User: The target is a GIY-YIG domain-containing protein from Alphaproteobacteria.

Target sequence: MKPGYVYILTNKPGGVLYIGVTSDLSQRIAQHRSRAVPGFTRDYNCERLVWCERFDSIEDARTFEHRMKKWNRAWKVARIEERNPDWRDLFEDGLMP

Starting minibinder: MSERERELRREIREARRHIRELRRNIPVEEPSSRREFEQILEAYQDQLASLLEELAEEIRRNQ

Backbone model:
Amino acid sequence: MKPGYVYILTNKPGGVLYIGVTSDLSQRIAQHRSRAVPGFTRDYNCERLVWCERFDSIEDARTFEHRMKKWNRAWKVARIEERNPDWRDLFEDGLMP
Amino acid sequence: MSERERELRREIREARRHIRELRRNIPVEEPSSRREFEQILEAYQDQLASLLEELAEEIRRNQ
Repeated sequence: MKPGYVYILTNKPGGVLYIGVTSDLSQRIAQHRSRAVPGFTRDYNCERLVWCERFDSIEDARTFEHRMKKWNRAWKVARIEERNPDWRDLFEDGLMP
Repeated sequence: MSERERELRREIREARRHIRELRRNIPVEEPSSRREFEQILEAYQDQLASLLEELAEEIRRNQ
């Protein structure tokens, strides 16, 4: 059974919250960071990984992702700040699980 | 106008600008890339909705 990950990207601390799910977190985050919209600078893309969680299966991760997308913003922010109060980029800082 | 209200209005203008830029630049040729950009667009639209709610509450609080 392959593990799954739910993750949250932002463009800046306190910014947009993009919630995704993947079976390969490192590859998926690198893909987000390598993709550029013509005419956009990196500062406008949701590339900063601020939260992630590992699940026993991708199906479990997707179930959690569906529930988390329905949370209000304050609950999502609280979940981020519980483990990452400074909104550090977990990918750049080598803090991914 | 309070400092918080002024800050919220600035953030709302910024979110609207990002939404306009995303709509103008969605890659129509590549379905997976298009879907990803549409999810990013949705995230900005959700942030805008949240900011508008917060602005409405701030205006009410200052009456």

Expert: The structures and binding effects discussed here, however plausible, are computed rather than measured.

User: For the first round, does p.His18Tyr + p.Gln47Asp push the binder's affinity up or down?

Expert: Down, by prediction. In the starting binder, His18 on helix 1 rests against target Tyr44, and Gln47 on helix 2 against target Val16. The variant cannot be placed reliably, so its contacts are unknown, though a charge beside nonpolar Val16 may be unfavorable. The start remains the working design.

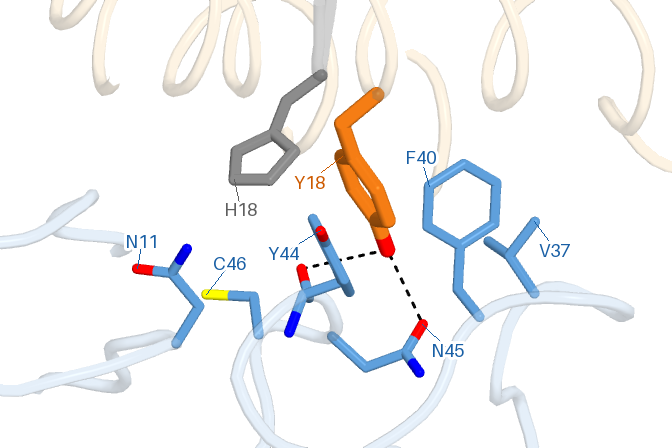
Binder p.His18Tyr near target Phe40 and Tyr44, with the old side chain gray, the new one orange and target residues blue. In every panel, a dashed line is a polar contact in that particular model; some don't hold up in repeat predictions, and the text doesn't count them.

User: Would p.Leu22Val + p.Gln39Met make the binder better?

Expert: Probably not; it looks worse and is set aside. Binder Leu22 lies against target Phe40, while binder Gln39 touches and hydrogen-bonds to target Tyr18. The shorter valine might not reach its partner, but there is no dependable model to confirm that.

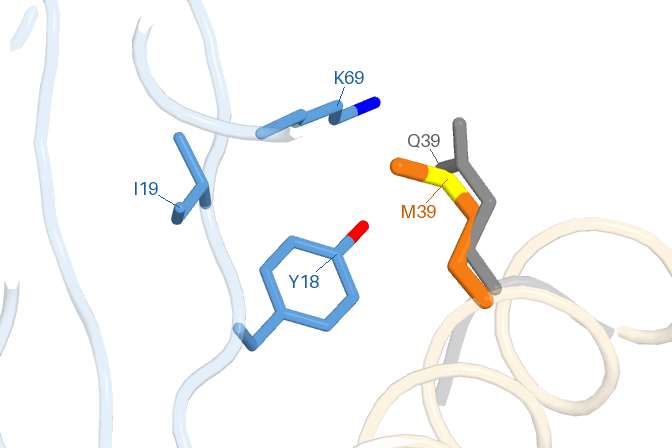
Binder p.Gln39Met near target Tyr18, Ile19 and Lys69.

User: After p.Glu14Gln + p.Ala43Ile, how well does it bind?

Expert: Probably less well, so neither replacement stays. Binder Glu14 forms a salt bridge with target Lys12, which neutral glutamine cannot do. Binder Ala43 grazes target Val16, Leu17 and Tyr18, where isoleucine may be too bulky. With the variant's placement uncertain, either could be responsible.

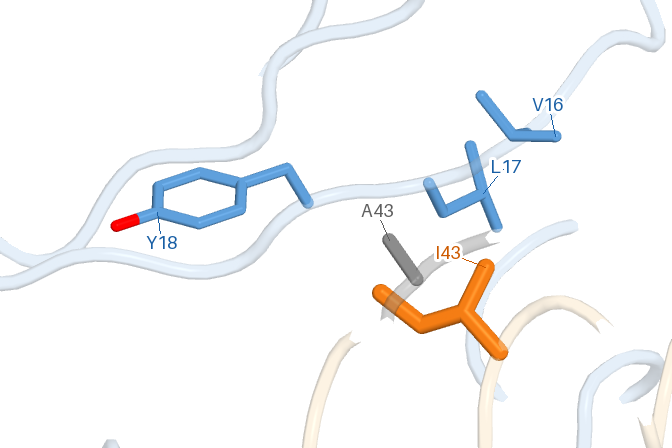
Binder p.Ala43Ile beside target Val16, Leu17 and Tyr18.

User: Judge p.Gln39Val + p.Gln47Val: does binding drop?

Expert: Yes, it is predicted to drop, and the start stays in place. No trustworthy arrangement emerges. Valine cannot supply glutamine's side-chain hydrogen bond to target Tyr18, and at binder position 47 it may be too short to cover target Val16.

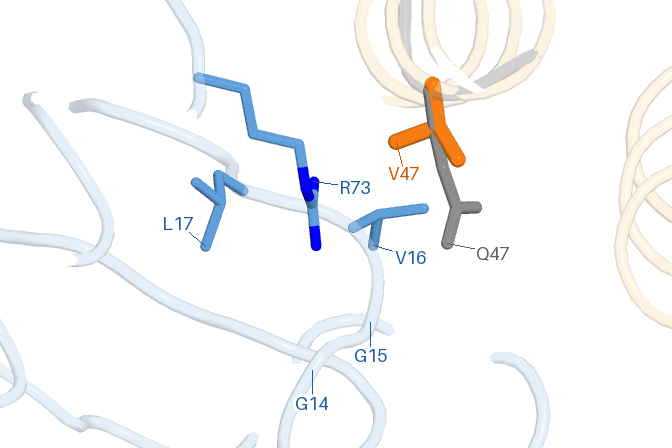
Binder p.Gln47Val, laid onto the earlier design's pose, near target Gly15, Val16 and Arg73.

User: Would one anticipate p.Glu36Met + p.Gln39Gly binding less well than the working design?

Expert: No; better binding is expected, and this becomes the working design. On helix 2, binder Glu36 has salt bridges to target Arg28 and Arg35 and a hydrogen bond to His32. Met36 trades these for packing along target Gln31, His32 and Arg35, and binder Ser33 gains a hydrogen bond to that arginine. Binder Gly39 keeps little contact with target Tyr18. Flexible, nonpolar methionine may suit this patch, though neither replacement can be credited alone.

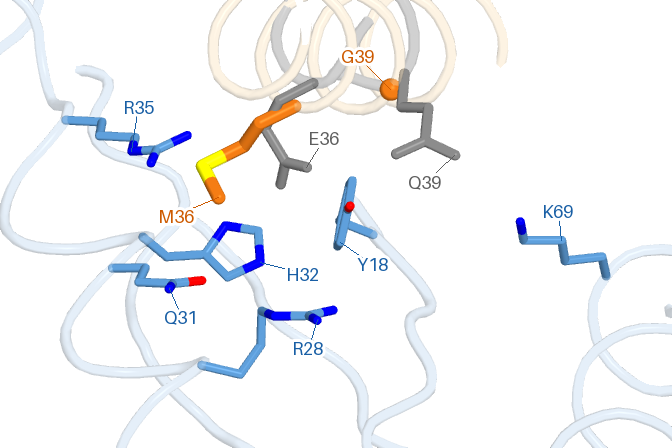
Binder p.Glu36Met + p.Gln39Gly with target Tyr18, Arg28, Gln31, His32 and Arg35.

User: What's the likely effect of p.Ile40Met?

Expert: Likely no real change, so binder Ile40 stays. It sits against Tyr18 on a target strand. Methionine keeps that contact and also reaches target Cys46, with no apparent benefit.

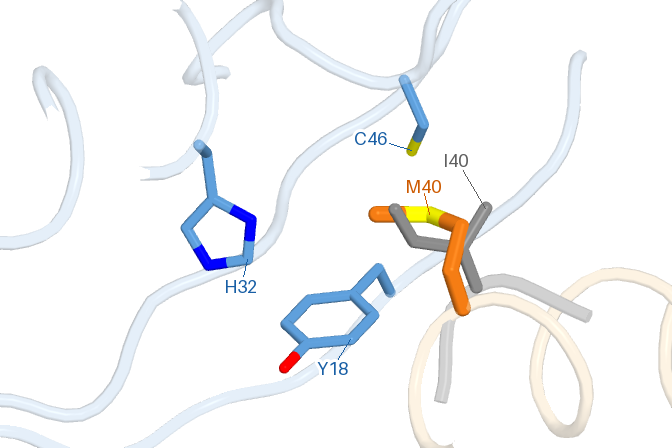
Binder p.Ile40Met near target Tyr18, His32 and Cys46.

User: I'd welcome your opinion on whether p.Arg17Asn + p.Ser50Lys moves affinity up or down.

Expert: Far down, in the prediction, so the pair is dropped. Binder Arg17 has no lasting target contact, and binder Ser50 only brushes target Arg73. Lysine might repel that arginine, and asparagine might destabilize helix 1, but the modelled complex is too uncertain to tell.

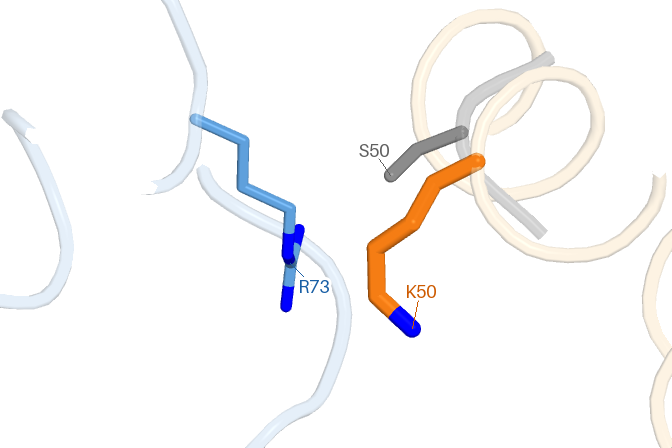
Binder p.Ser50Lys beside target Arg73.

User: Would p.Tyr44Leu + p.Gln47Val improve the binder?

Expert: Probably not; it looks much worse and is not kept. Binder Tyr44 leans on target Val16 and hydrogen-bonds to target Asn11 and the backbone of the target's own Tyr44. Leucine's side chain cannot make those bonds, while valine at 47 alters another contact with Val16. The variant has no convincing fit to inspect.

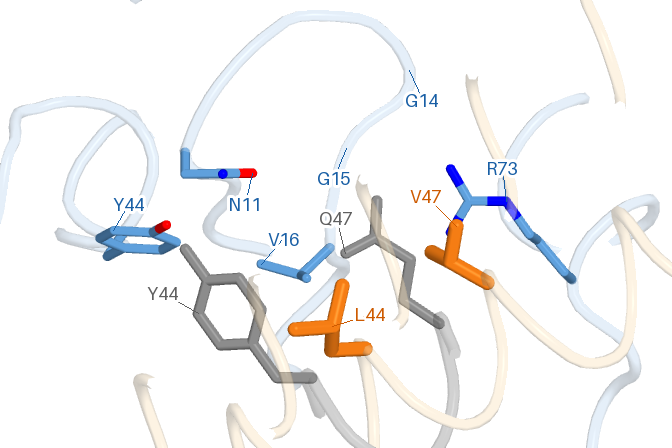
Binder p.Tyr44Leu + p.Gln47Val near target Asn11, Val16 and Tyr44.

User: How well does it bind after p.Glu21Asp?

Expert: Probably about as well as before, so binder Glu21 remains. From helix 1, glutamate only skims target Phe40. Aspartate makes fuller contact, but a charged group presumably gains little against a nonpolar ring.

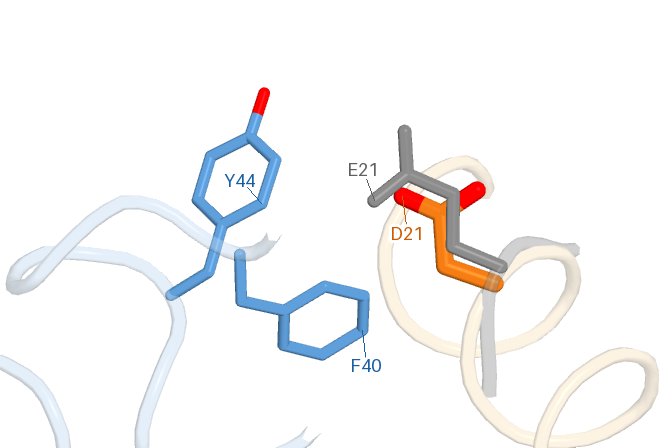
Binder p.Glu21Asp near target Phe40 and Tyr44.

User: Judge this round's p.Asn25Leu + p.Gln47Tyr: does binding drop?

Expert: No, predicted binding climbs sharply, and both replacements enter the working design. Where binder Gln47 meets only target Val16, Tyr47 spreads across Gly15, Val16 and Arg73. Binder Leu25 loses the asparagine's contact with target Val37, and binder Phe37 loses its contact with target Arg35. The broad tyrosine ring covering the target loop seems the likelier source of the gain, though this round does not isolate it.

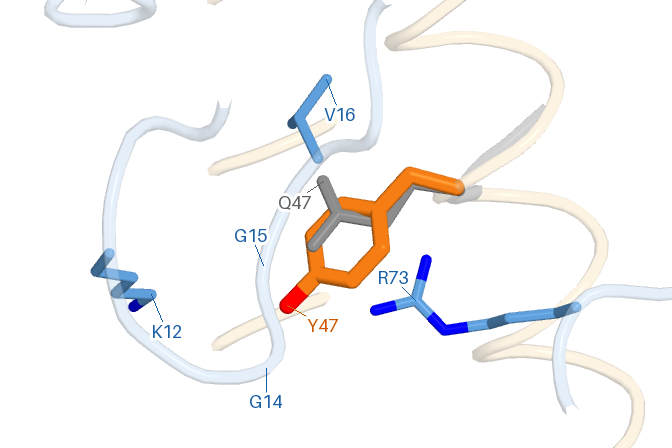
Binder p.Gln47Tyr with target Gly15, Val16 and Arg73.

User: Would one expect weaker binding from p.Phe37Lys + p.Tyr44Glu?

Expert: Yes, far weaker binding is anticipated, so both rings stay. Binder Phe37 covers target Val37, while binder Tyr44 covers target Val16 and hydrogen-bonds to the backbone of target Tyr44. The new contacts are unresolved, but charged side chains are plausibly poor partners for these valines.

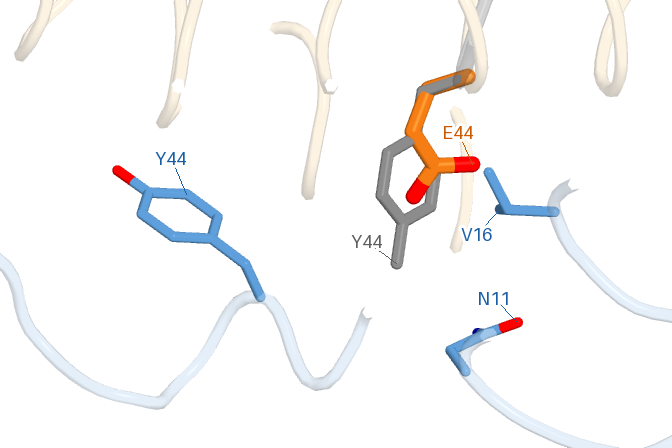
Binder p.Tyr44Glu, laid onto the earlier design's pose, near target Asn11, Val16 and Tyr44.

User: What's the likely effect of p.Leu25Asn + p.Tyr47His?

Expert: Likely little change, and the working design keeps Leu25 and Tyr47. Binder Asn25 regains target Val37, while binder His47 lies over target Gly15 and Val16 and hydrogen-bonds to Arg73. Since the earlier predicted gain survives with asparagine restored, a ring at 47 appears to be what matters.

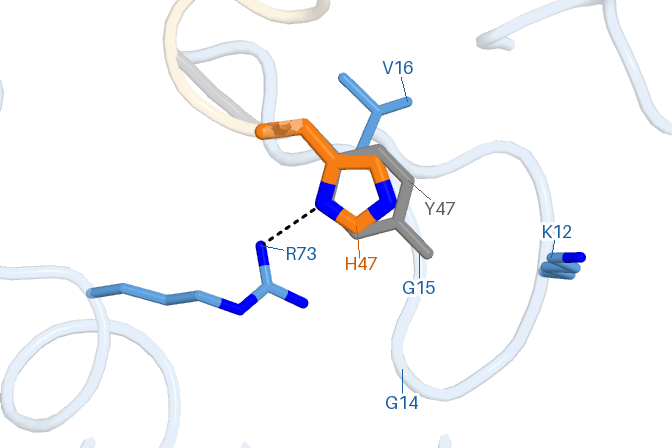
Binder p.Tyr47His with target Gly15, Val16 and Arg73.

User: Does p.Glu21Phe push affinity up or down?

Expert: Neither direction, by prediction, so it is not adopted. Binder Glu21 now just grazes target Tyr44. Phenylalanine settles against target Phe40, and binder Phe37 regains target Arg35. The contacts do not explain why this brings no gain.

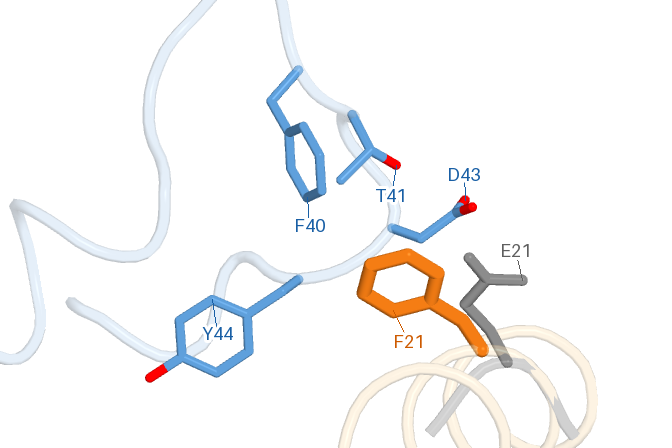
Binder p.Glu21Phe near target Phe40, Thr41 and Tyr44.

User: Would p.Glu29Ala + p.Ile40Met make the binder better?

Expert: Probably not; it looks unchanged, and the working design stands. Binder position 29 lies in a loop, where neither side chain engages the target consistently. Binder Met40 again adds target Cys46 to the Tyr18 contact, suggesting that isoleucine already does enough.

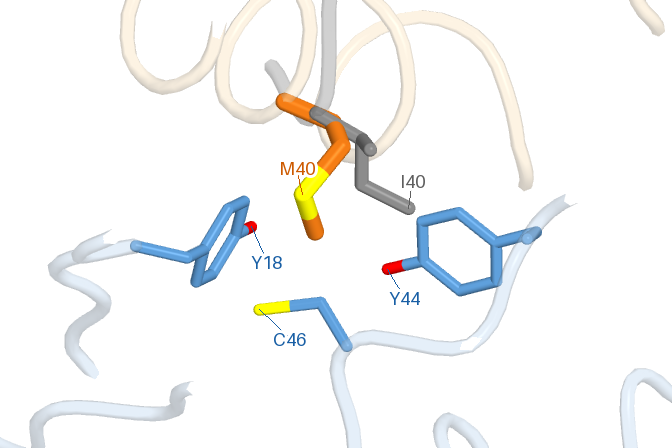
Binder p.Ile40Met near target Tyr18, Tyr44 and Cys46.

User: After p.Met36Tyr + p.Gly39Phe, how well does it bind?

Expert: Probably far less well, so neither is kept. Binder Met36 rests on target His32, and Tyr36 touches both His32 and Arg35. Binder Phe39 presses on target Tyr18, which glycine hardly reaches. Elsewhere, binder Glu14 and Tyr44 gain contact with target Tyr44, and binder Ile40 with target Cys46. These added contacts do not account for the loss, although the bulky rings might strain the fit.

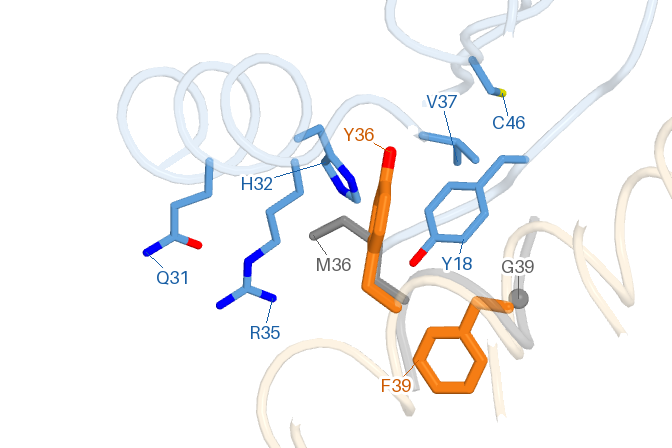
Binder p.Met36Tyr + p.Gly39Phe with target Tyr18, His32 and Arg35.

User: Judge p.Glu11Tyr + p.Tyr47Ser: does binding drop?

Expert: Yes, it is predicted to drop steeply, and the pair is discarded. Binder Glu11 forms a salt bridge with target Lys12, which tyrosine merely brushes. Binder Ser47 gives up the ring's coverage of target Gly15, Val16 and Arg73, leaving only a faint touch on Val16. Both losses could contribute.

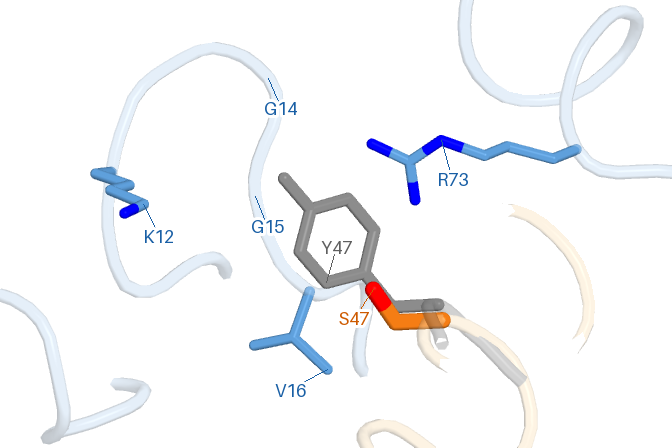
Binder p.Tyr47Ser near target Gly15, Val16 and Arg73.

User: Would one anticipate p.Glu21Leu binding less well than the working design?

Expert: No; one would anticipate better binding, and Leu21 joins the working design. In place of glutamate's marginal contact with target Tyr44, leucine nestles against Gly39 and Phe40 in a target loop. Binder Glu11 gains a hydrogen bond to target Tyr44, binder Glu14 packs against that ring, and binder His18 hydrogen-bonds to the backbone of target Thr41. Aspartate and phenylalanine also reach Phe40 without helping, so leucine's particular shape may seat helix 1 better.

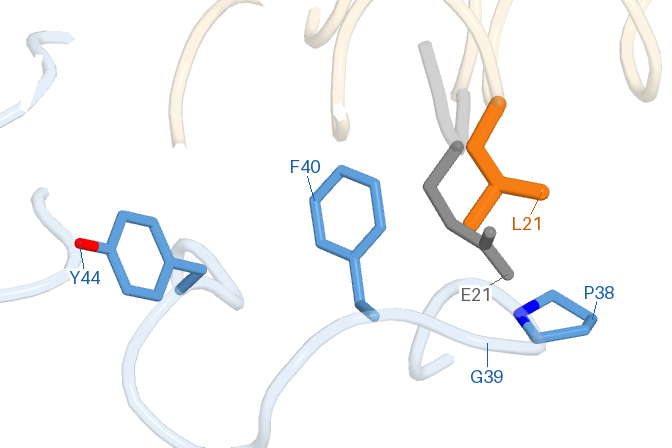
Binder p.Glu21Leu with target Pro38, Gly39, Phe40 and Tyr44.

User: What's the likely effect of p.Leu22Glu + p.Met36Ile?

Expert: Likely a large loss in binding, so neither is carried forward. Binder Leu22 contacts target Val37 and Phe40, a nonpolar patch probably unsuited to glutamate. Branched isoleucine may lack methionine's reach along target Gln31, His32 and Arg35. Both ideas are tentative, since the variant cannot be positioned with confidence.

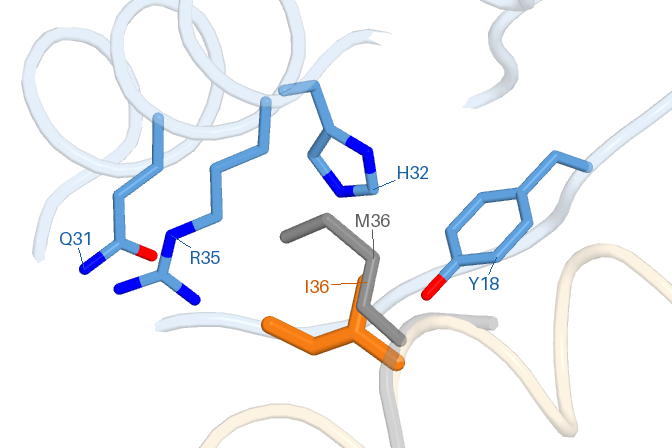
Binder p.Met36Ile, laid onto the earlier design's pose, near target Gln31, His32 and Arg35.

User: Which design comes out best overall?

Expert: The one carrying p.Glu21Leu + p.Asn25Leu + p.Glu36Met + p.Gln39Gly + p.Gln47Tyr. It is predicted to bind far better than the start, with a confidently modelled interface.

Final sequence: MSERERELRREIREARRHIRLLRRLIPVEEPSSRRMFEGILEAYQDYLASLLEELAEEIRRNQ

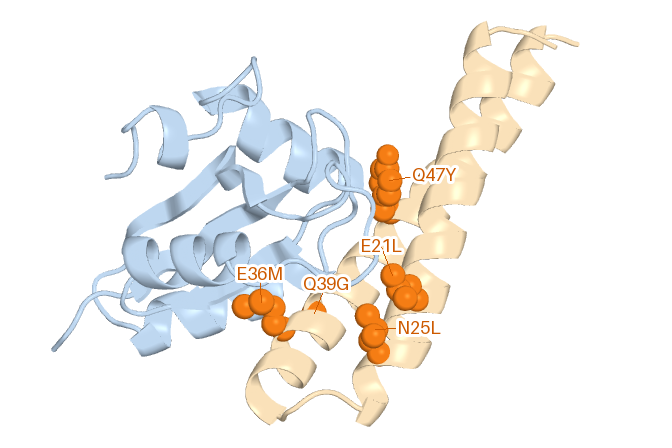
The whole final complex, with the target pale blue, the binder pale orange and side chains that differ from the start as orange spheres.

User: What does this target want from a binder?

Expert: The predictions favor nonpolar and aromatic coverage of its loops, supported by polar contacts. On binder helix 1, that means leucines at 21 and 22 against the target's Val37 to Phe40 stretch, His18 bonding to the backbone of target Thr41, and an acidic Glu11 paired with target Lys12.

On helix 2, they favor tyrosine or histidine at 47 over target Gly15, Val16 and Arg73, tyrosine at 44 for packing and hydrogen bonding, and phenylalanine at 37 against target Val37 and Pro38. Isoleucine or methionine serves at 40 against target Tyr18, and methionine at 36 near target His32 does well together with glycine at 39.

The predictions argue against charges at binder positions 22, 37 and 44, short side chains at 47, and bulky rings at 36 and 39 together, although each warning rests on paired replacements. They appear to favor side chains that fit the local surface, since extra contact alone often brings no predicted gain.